Side-chain swaps in a nanobody modelled against a DUF3846 domain-containing protein

Target, a DUF3846 domain-containing protein from Eubacteriales: MNNKITVLLCPPGSKPKLIEIYNEVKVMEELLEGRLGIKVLEEDGICLVFNDEGHTKALDLNRVIQEDPIFGSCFFCRKEGERFTSLTEEEILDLEHLLA

Starting nanobody (VHH): QVQLQESGGGLVQAGGSLRLSCAASGNTSRIYATGWYRQAPGKERELVAGIKRRGKTNYADSVKGRFTISRDNAKNTVYLQMNSLKPEDTAVYYCAVLRFPGSMSPGNADYWGQGTQVTVSS

Backbone model:
Amino acid sequence: MNNKITVLLCPPGSKPKLIEIYNEVKVMEELLEGRLGIKVLEEDGICLVFNDEGHTKALDLNRVIQEDPIFGSCFFCRKEGERFTSLTEEEILDLEHLLA
Amino acid sequence: QVQLQESGGGLVQAGGSLRLSCAASGNTSRIYATGWYRQAPGKERELVAGIKRRGKTNYADSVKGRFTISRDNAKNTVYLQMNSLKPEDTAVYYCAVLRFPGSMSPGNADYWGQGTQVTVSS
Repeated sequence: MNNKITVLLCPPGSKPKLIEIYNEVKVMEELLEGRLGIKVLEEDGICLVFNDEGHTKALDLNRVIQEDPIFGSCFFCRKEGERFTSLTEEEILDLEHLLA
Repeated sequence: QVQLQESGGGLVQAGGSLRLSCAASGNTSRIYATGWYRQAPGKERELVAGIKRRGKTNYADSVKGRFTISRDNAKNTVYLQMNSLKPEDTAVYYCAVLRFPGSMSPGNADYWGQGTQVTVSS
């Protein structure tokens, strides 16, 4: 079975990138180079996954989201219950527009 | 920068109807969601109804079936149709926008209107 999800990766200082990743915490931690922080933006909907160690590691400021500074790379996906899932096409388009 | 102008409030008898309007101006292309909120004296501001960019709506339990939120994108205006009004609906009604996905709690709103009074007499 394919265990990949579509996420929108946001590197600091760069345009968001649409990528597929394996839906595994270890893969996500390698991608973000640290322990995961999760900010649920919409219940059973869009969430932000970020490096929870970013501020202590003096990583570059990426963005401020709802008054929370996010350091280093982060990505958007969905969280349905306890599971990460893929963004929908409409969510990708909205996020790309709102992040521009 | 988004500016919001509410209108349509007033005094109405119980069982009556009102339609509130929230006209948005400025950088309206980056609005993710618009909500109607209300605050009665001595109470916390609460979400009444919300509408997201893709048209999904949500309502407080206390107004479901009586209130309808809608949007006219050509006019950058969001409406709240309030039917079967009750005295407990008396409050100042505010519109507010969120520029990014998030819960529609009052603390997440980025821009607020000045509010419009709705008074429902028995």

The site on the target combined a hydrophobic patch (Leu41, Ile46, Ile65, Phe76, Leu95, Leu98 and Leu99) with polar, largely acidic neighbours: Glu42 and Gln66 in loops, and the helical residues Glu90, Asp94 and His97. Residues are numbered sequentially along each chain, not by an antibody scheme. Every swap was made in the nanobody, on the best design so far, called the parent sequence. All structures and effects on binding were computed predictions, and none was measured.

With serine 29 to arginine applied in CDR1, predicted binding was reduced. Both residues hydrogen-bonded to the target's His97 through their backbone, so the longer, charged side chain added no contact. Meanwhile, the nanobody's Arg30 lost its bond to the backbone of that histidine, and its Arg54 no longer rested against the target's Glu90. These losses may explain the decline.

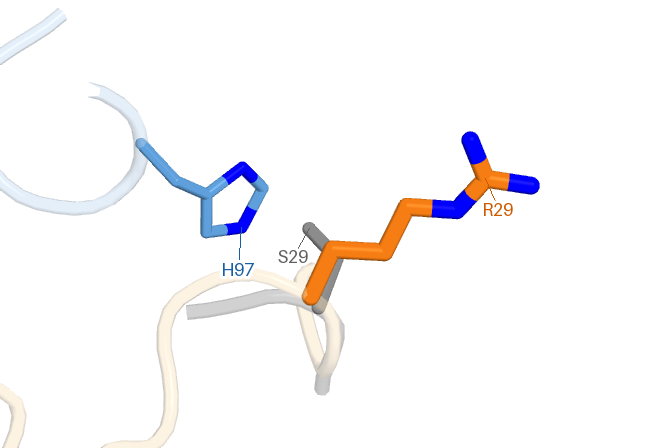
Serine 29 to arginine beside the target's His97, with the old side chain in gray, the new one in orange and the target in blue. Only one of the repeated predictions is pictured each time, with dashes for its possible hydrogen bonds; a bond that most other predictions lack is treated as absent in the text.

A design combining tyrosine 32 to phenylalanine in CDR1 with lysine 52 to leucine in CDR2 was built from the parent sequence, and was predicted to be much the weaker binder. Tyr32 had packed against the target's Glu42 and Leu98 and hydrogen-bonded to the glutamate, with which Lys52 formed a salt bridge. The variant could not be placed reliably. Removing both the hydroxyl and the positive charge probably left that carboxylate without partners.

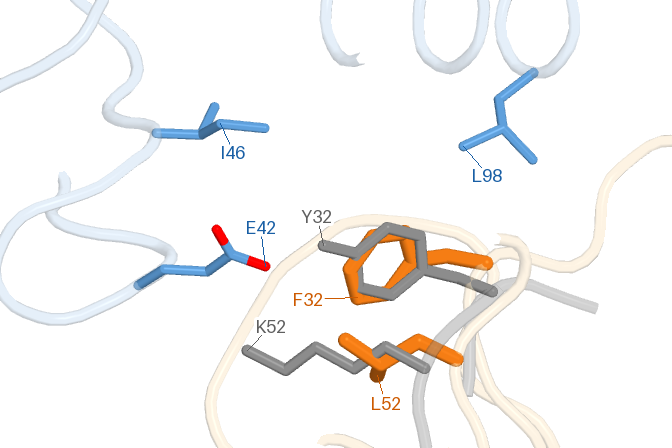
Tyrosine 32 to phenylalanine and lysine 52 to leucine, with the target's Glu42, Ile46 and Leu98.

The CDR3 design carrying phenylalanine 100 to glycine and glycine 102 to arginine, modelled with the target, was seemingly a far weaker binder. Phe100 had lain against the target's Leu41, Ile65, Phe76, Leu95, Leu98 and Leu99, while Gly102 only grazed the surface. No dependable binding position emerged. Losing the ring presumably uncovered the hydrophobic patch, although the bulky arginine may also have interfered.

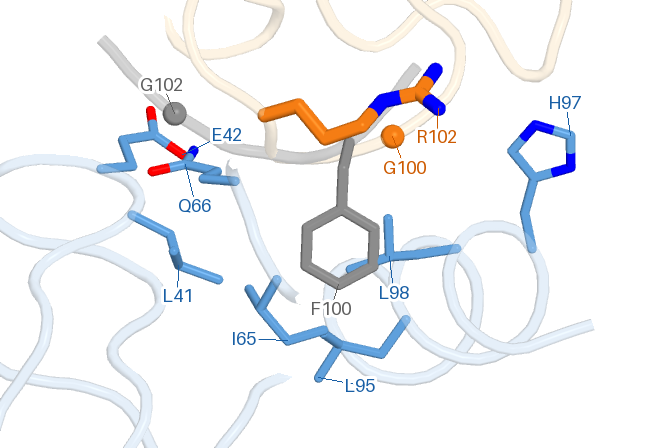
Phenylalanine 100 to glycine and glycine 102 to arginine, with target residues including Leu41, Ile65, Gln66, Leu95 and Leu98.

On its own, glycine 102 to asparagine lowered predicted binding sharply. The glycine had made only glancing contact with the target's Leu41, Glu42 and Gln66, and the new complex was too uncertain to interpret. The contacts did not explain so large a loss, though a side chain here may have altered the shape of CDR3 in this sequence.

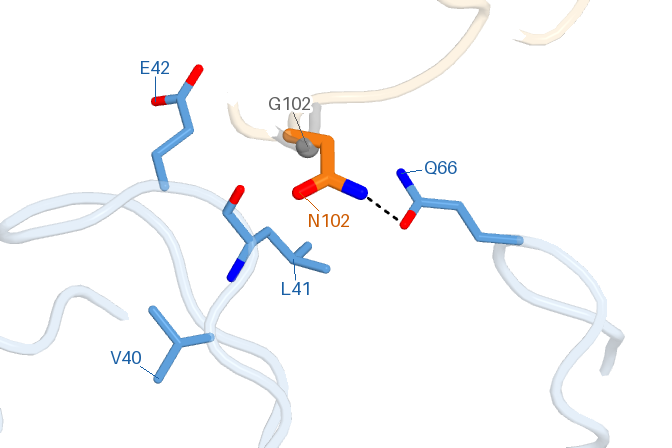
Glycine 102 to asparagine, with the target's Val40, Leu41, Glu42 and Gln66.

The nanobody was next modified through arginine 53 to lysine in CDR2 and phenylalanine 100 to tryptophan, and its computed affinity fell steeply. Arg53 had formed a salt bridge with the target's Asp94, and Phe100 had occupied the hydrophobic patch. Although charge and aromatic character were preserved, the variant found no reliable fit. The indole may have been too large or lysine a poor substitute for the guanidinium group, and the two effects could not be separated.

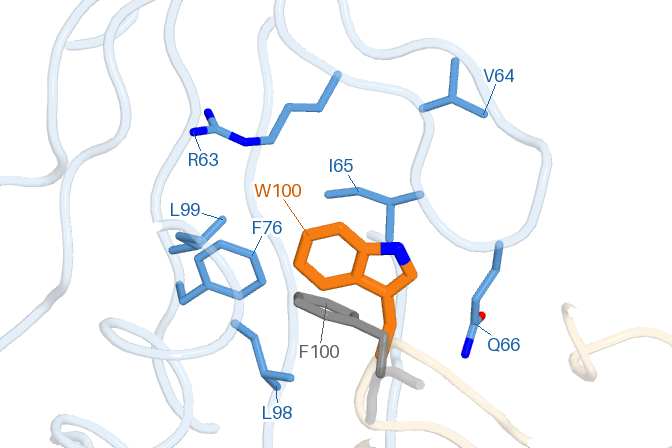
Phenylalanine 100 to tryptophan, with target residues including Ile65, Phe76, Leu98 and Leu99.

With arginine 54 to histidine in CDR2 and glycine 102 to asparagine applied together, predicted binding was enhanced. His54 still packed against the target's Glu90 and replaced the salt bridge to its Asp94 with a hydrogen bond. Asn102 packed against the target's Gln66 and hydrogen-bonded to it, a pairing that suits two amides. The nanobody's Arg53 and Pro101 also gained contact with the target's His97 and Leu41, respectively, while its Arg30 lost the bond to that histidine's backbone.

Because Asn102 alone had been strongly unfavorable, the result suggested that His54 allowed an arrangement in which the asparagine could be accommodated. His54 was never tried alone, so its independent effect remained unknown. Both swaps entered the parent sequence.

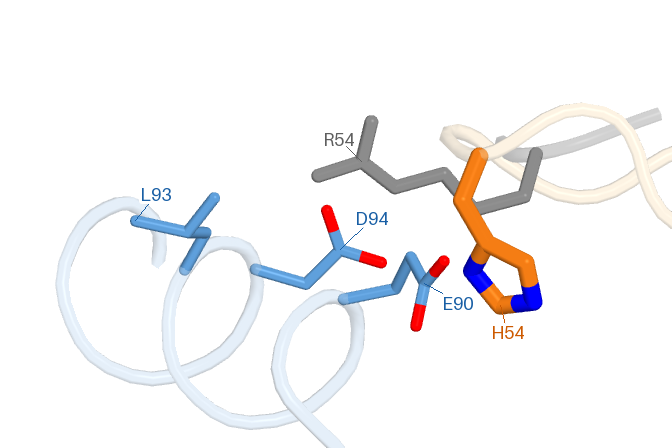
Arginine 54 to histidine, with the target's Glu90, Leu93 and Asp94.

A design with arginine 30 to serine in CDR1 and arginine 99 to tyrosine in CDR3 was built from this parent, and was the stronger binder in the prediction. Arg30 had hydrogen-bonded to the backbone of the target's Leu98 and Ala100, whereas Ser30 merely brushed that leucine, as did nanobody residue 99 before and after. The contacts therefore did not account for the gain, and neither swap could be credited alone. Both were carried forward.

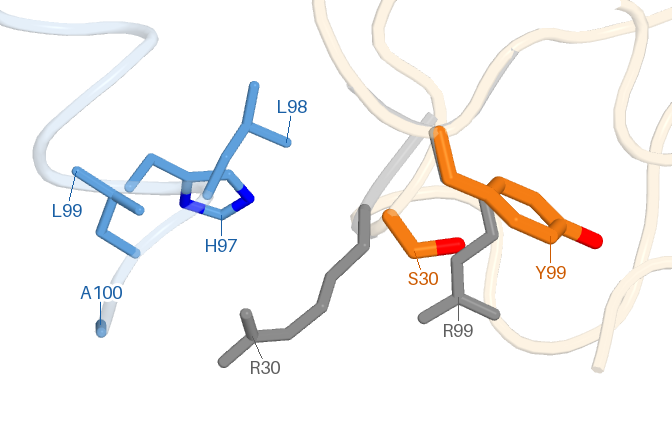
Arginine 30 to serine and arginine 99 to tyrosine, with the target's His97, Leu98, Leu99 and Ala100.

The asparagine 108 to lysine design, modelled in complex with the target, appeared to be a stronger binder. This CDR3 position had touched the target's Gln66 in the starting complex, but by now neither asparagine nor lysine made a persistent contact. Longer-range attraction between the added positive charge and the acidic target was one possible cause. Lys108 joined the parent sequence.

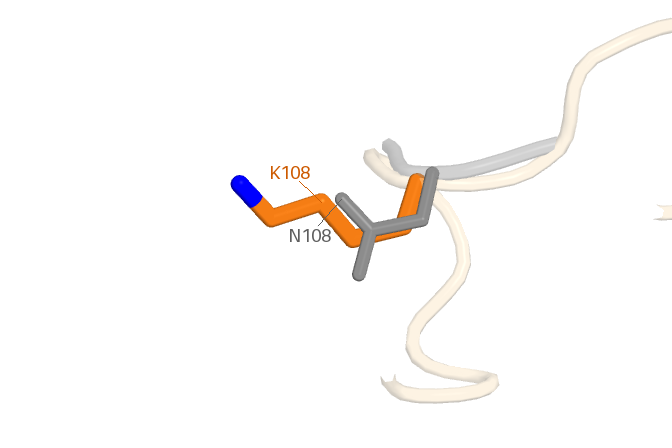
Asparagine 108 to lysine, with no target residue near enough to be drawn.

In CDR3, phenylalanine 100 to valine with asparagine 102 to serine greatly lowered expected binding. In the parent, Phe100 sat against the target's Phe76, Leu98 and Leu99, and Asn102 bonded to its Gln66. The variant had no well-defined placement. Both replacements were shorter and may have fallen short of these partners, even though valine remained hydrophobic and serine polar.

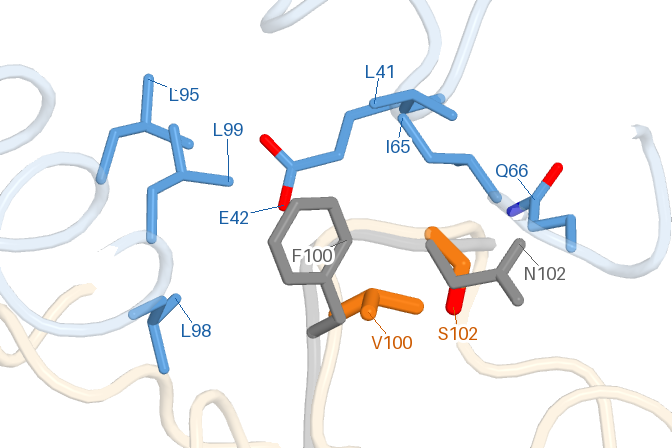
Phenylalanine 100 to valine and asparagine 102 to serine, with target residues including Ile65, Gln66, Leu98 and Leu99.

When the nanobody was modified through histidine 54 to asparagine, its predicted affinity fell. Asn54 kept the packing against the target's Glu90 but lost the hydrogen bond to its Asp94. A new bond from the backbone of the nanobody's Pro101 to the target's Gln66 evidently did not compensate. The imidazole probably spanned the two acidic residues better than the smaller amide, and His54 was retained.

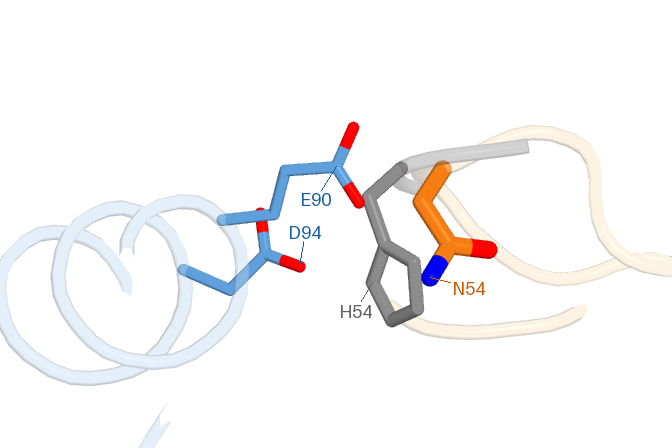
Histidine 54 to asparagine, with the target's Glu90 and Asp94.

With lysine 52 to arginine and arginine 53 to leucine applied in CDR2, modelled binding was reduced. Arg52 preserved the salt bridge to the target's Glu42 and added packing there, and the nanobody's Pro101 gained contact with the target's Leu98. Leu53 still touched the target's Asp94 but lost both the salt bridge to it and the packing against nearby His97. The missing charge pair was the likelier cause, although the swaps were not tested separately.

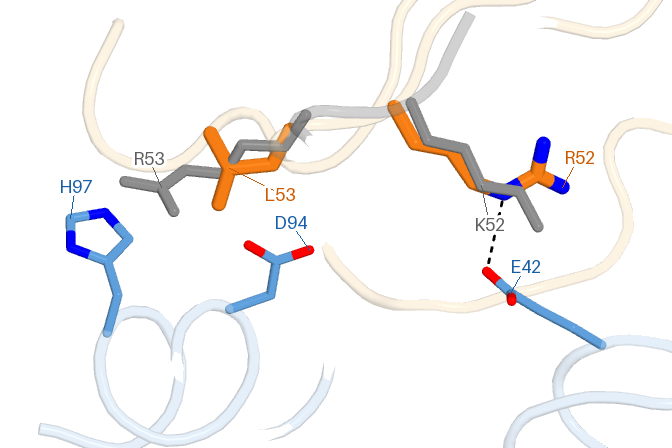
Lysine 52 to arginine and arginine 53 to leucine, with the target's Glu42, Asp94 and His97.

The proline 101 to aspartate design, built from the same parent sequence, was computed to be a far weaker binder. Pro101 in CDR3 had nestled among the target's Leu41, Glu42, Ile46 and Leu95, and no trustworthy complex was obtained without it. Aspartate would put a negative charge among hydrophobic side chains and beside a glutamate, and probably also released the constraint that proline placed on the loop.

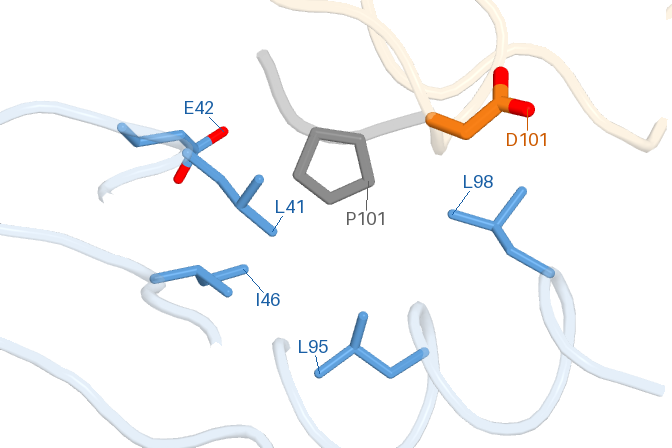
Proline 101 to aspartate, overlaid on the parent's pose, with the target's Leu41, Glu42, Ile46, Leu95 and Leu98.

The CDR1 design with serine 30 to glycine and tyrosine 32 to histidine seemed, when modelled, a much weaker binder. Ser30 had scarcely met the target, whereas Tyr32 had packed against the target's Glu42, Asp94 and Leu98 and hydrogen-bonded to the glutamate. The variant's position was unresolved. Histidine may have lacked the reach of the tyrosine, though added flexibility from glycine could not be excluded.

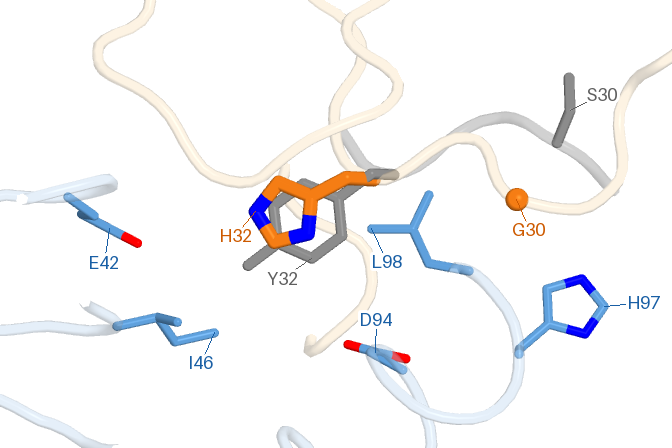
Serine 30 to glycine and tyrosine 32 to histidine, with the target's Glu42, Ile46, Asp94, His97 and Leu98.

Together, arginine 53 to glutamate and proline 101 to leucine lowered predicted binding severely. Arg53 had paired with the target's Asp94 and Pro101 had fitted against the hydrophobic patch, but the variant adopted no convincing orientation. Glutamate would be expected to repel the aspartate, and leucine, though hydrophobic, lacks the compact ring of proline. Either change could have been responsible.

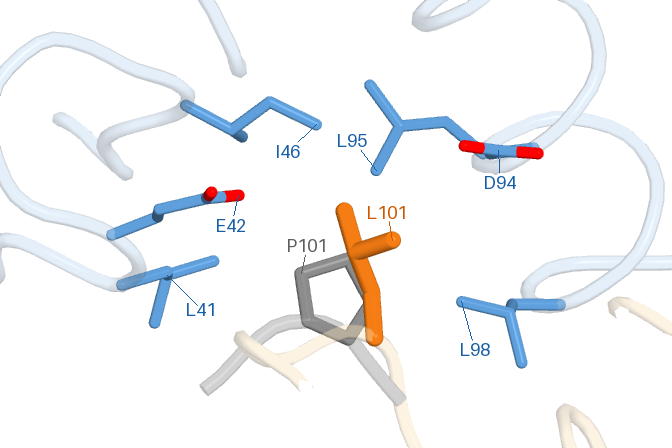
Proline 101 to leucine, with target residues including Leu41, Glu42, Ile46 and Leu95.

The parent was then modified through arginine 53 to tyrosine and, in CDR3, serine 103 to threonine, and its expected affinity dropped by a wide margin. Ser103 had formed a backbone-to-backbone hydrogen bond with the target's Leu41, and Arg53 a salt bridge with its Asp94. No reliable new contacts could be assigned. Tyrosine could not supply the positive charge, and the branched threonine may have disturbed the backbone pairing.

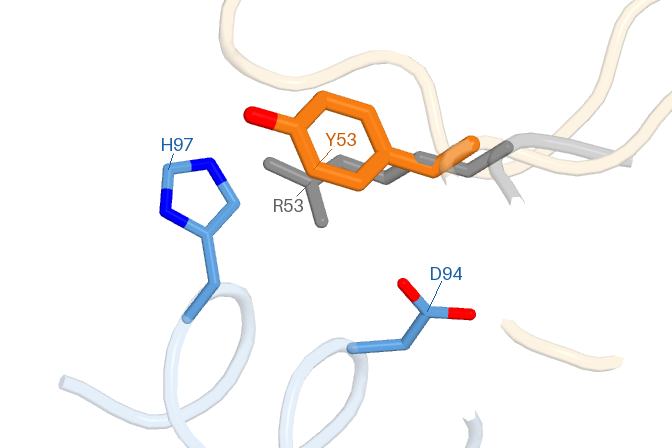
Arginine 53 to tyrosine, with the target's Asp94 and His97.

With arginine 53 to tyrosine and asparagine 102 to aspartate applied, predicted binding was greatly reduced. Tyr53 only skimmed the target's Asp94, losing the salt bridge and the packing against its His97. Asp102 kept a hydrogen bond to the target's Gln66 but no longer packed against it. Both swaps also made the nanobody more negative, which probably suited the acidic site poorly.

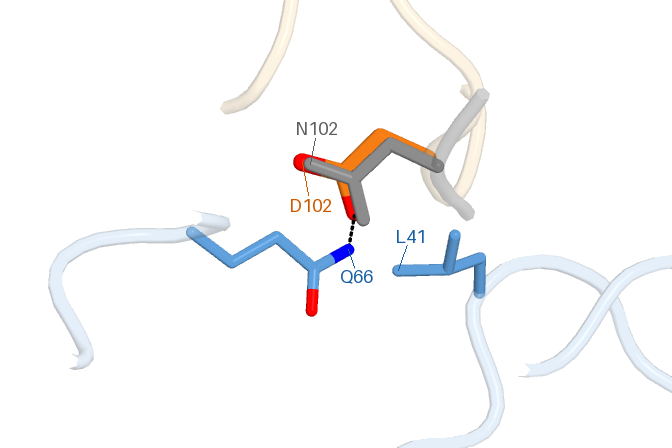
Asparagine 102 to aspartate, with the target's Leu41 and Gln66.

The best design overall carried arginine 30 to serine, arginine 54 to histidine, arginine 99 to tyrosine, glycine 102 to asparagine and asparagine 108 to lysine. It was predicted to bind far better than the starting nanobody, and its interface was modelled with confidence.

Its sequence was: QVQLQESGGGLVQAGGSLRLSCAASGNTSSIYATGWYRQAPGKERELVAGIKRHGKTNYADSVKGRFTISRDNAKNTVYLQMNSLKPEDTAVYYCAVLYFPNSMSPGKADYWGQGTQVTVSS

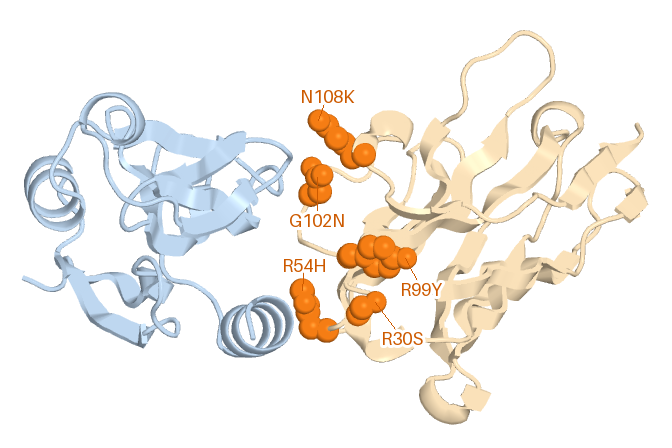
The whole final complex, with the target in pale blue, the nanobody in pale orange and the side chains that differ from the start as orange spheres.

Overall, the predictions favored a binder that covered the hydrophobic patch with Phe100 and Pro101 and met the surrounding acids with positive charges and hydrogen-bond donors. The nanobody's Tyr32 and Lys52 served the target's Glu42, its Arg53 paired with the target's Asp94, and its His54 spanned the target's Glu90 and Asp94. In CDR3, the Ser103 backbone bonded to the target's Leu41, and the neutral amide of Asn102 met the target's Gln66, an option favored alongside His54 but not Arg54. At the margins, the preferred nanobody had Ser30 with Tyr99, and Lys108, although direct contacts did not explain why.

The predictions disfavored arginine at nanobody position 29, asparagine at 54 and especially aspartate at 101. On the less direct evidence of paired swaps, they also argued against shrinking or enlarging Phe100, replacing Arg53 or Tyr32, and depriving the target's Glu42 of its polar partners.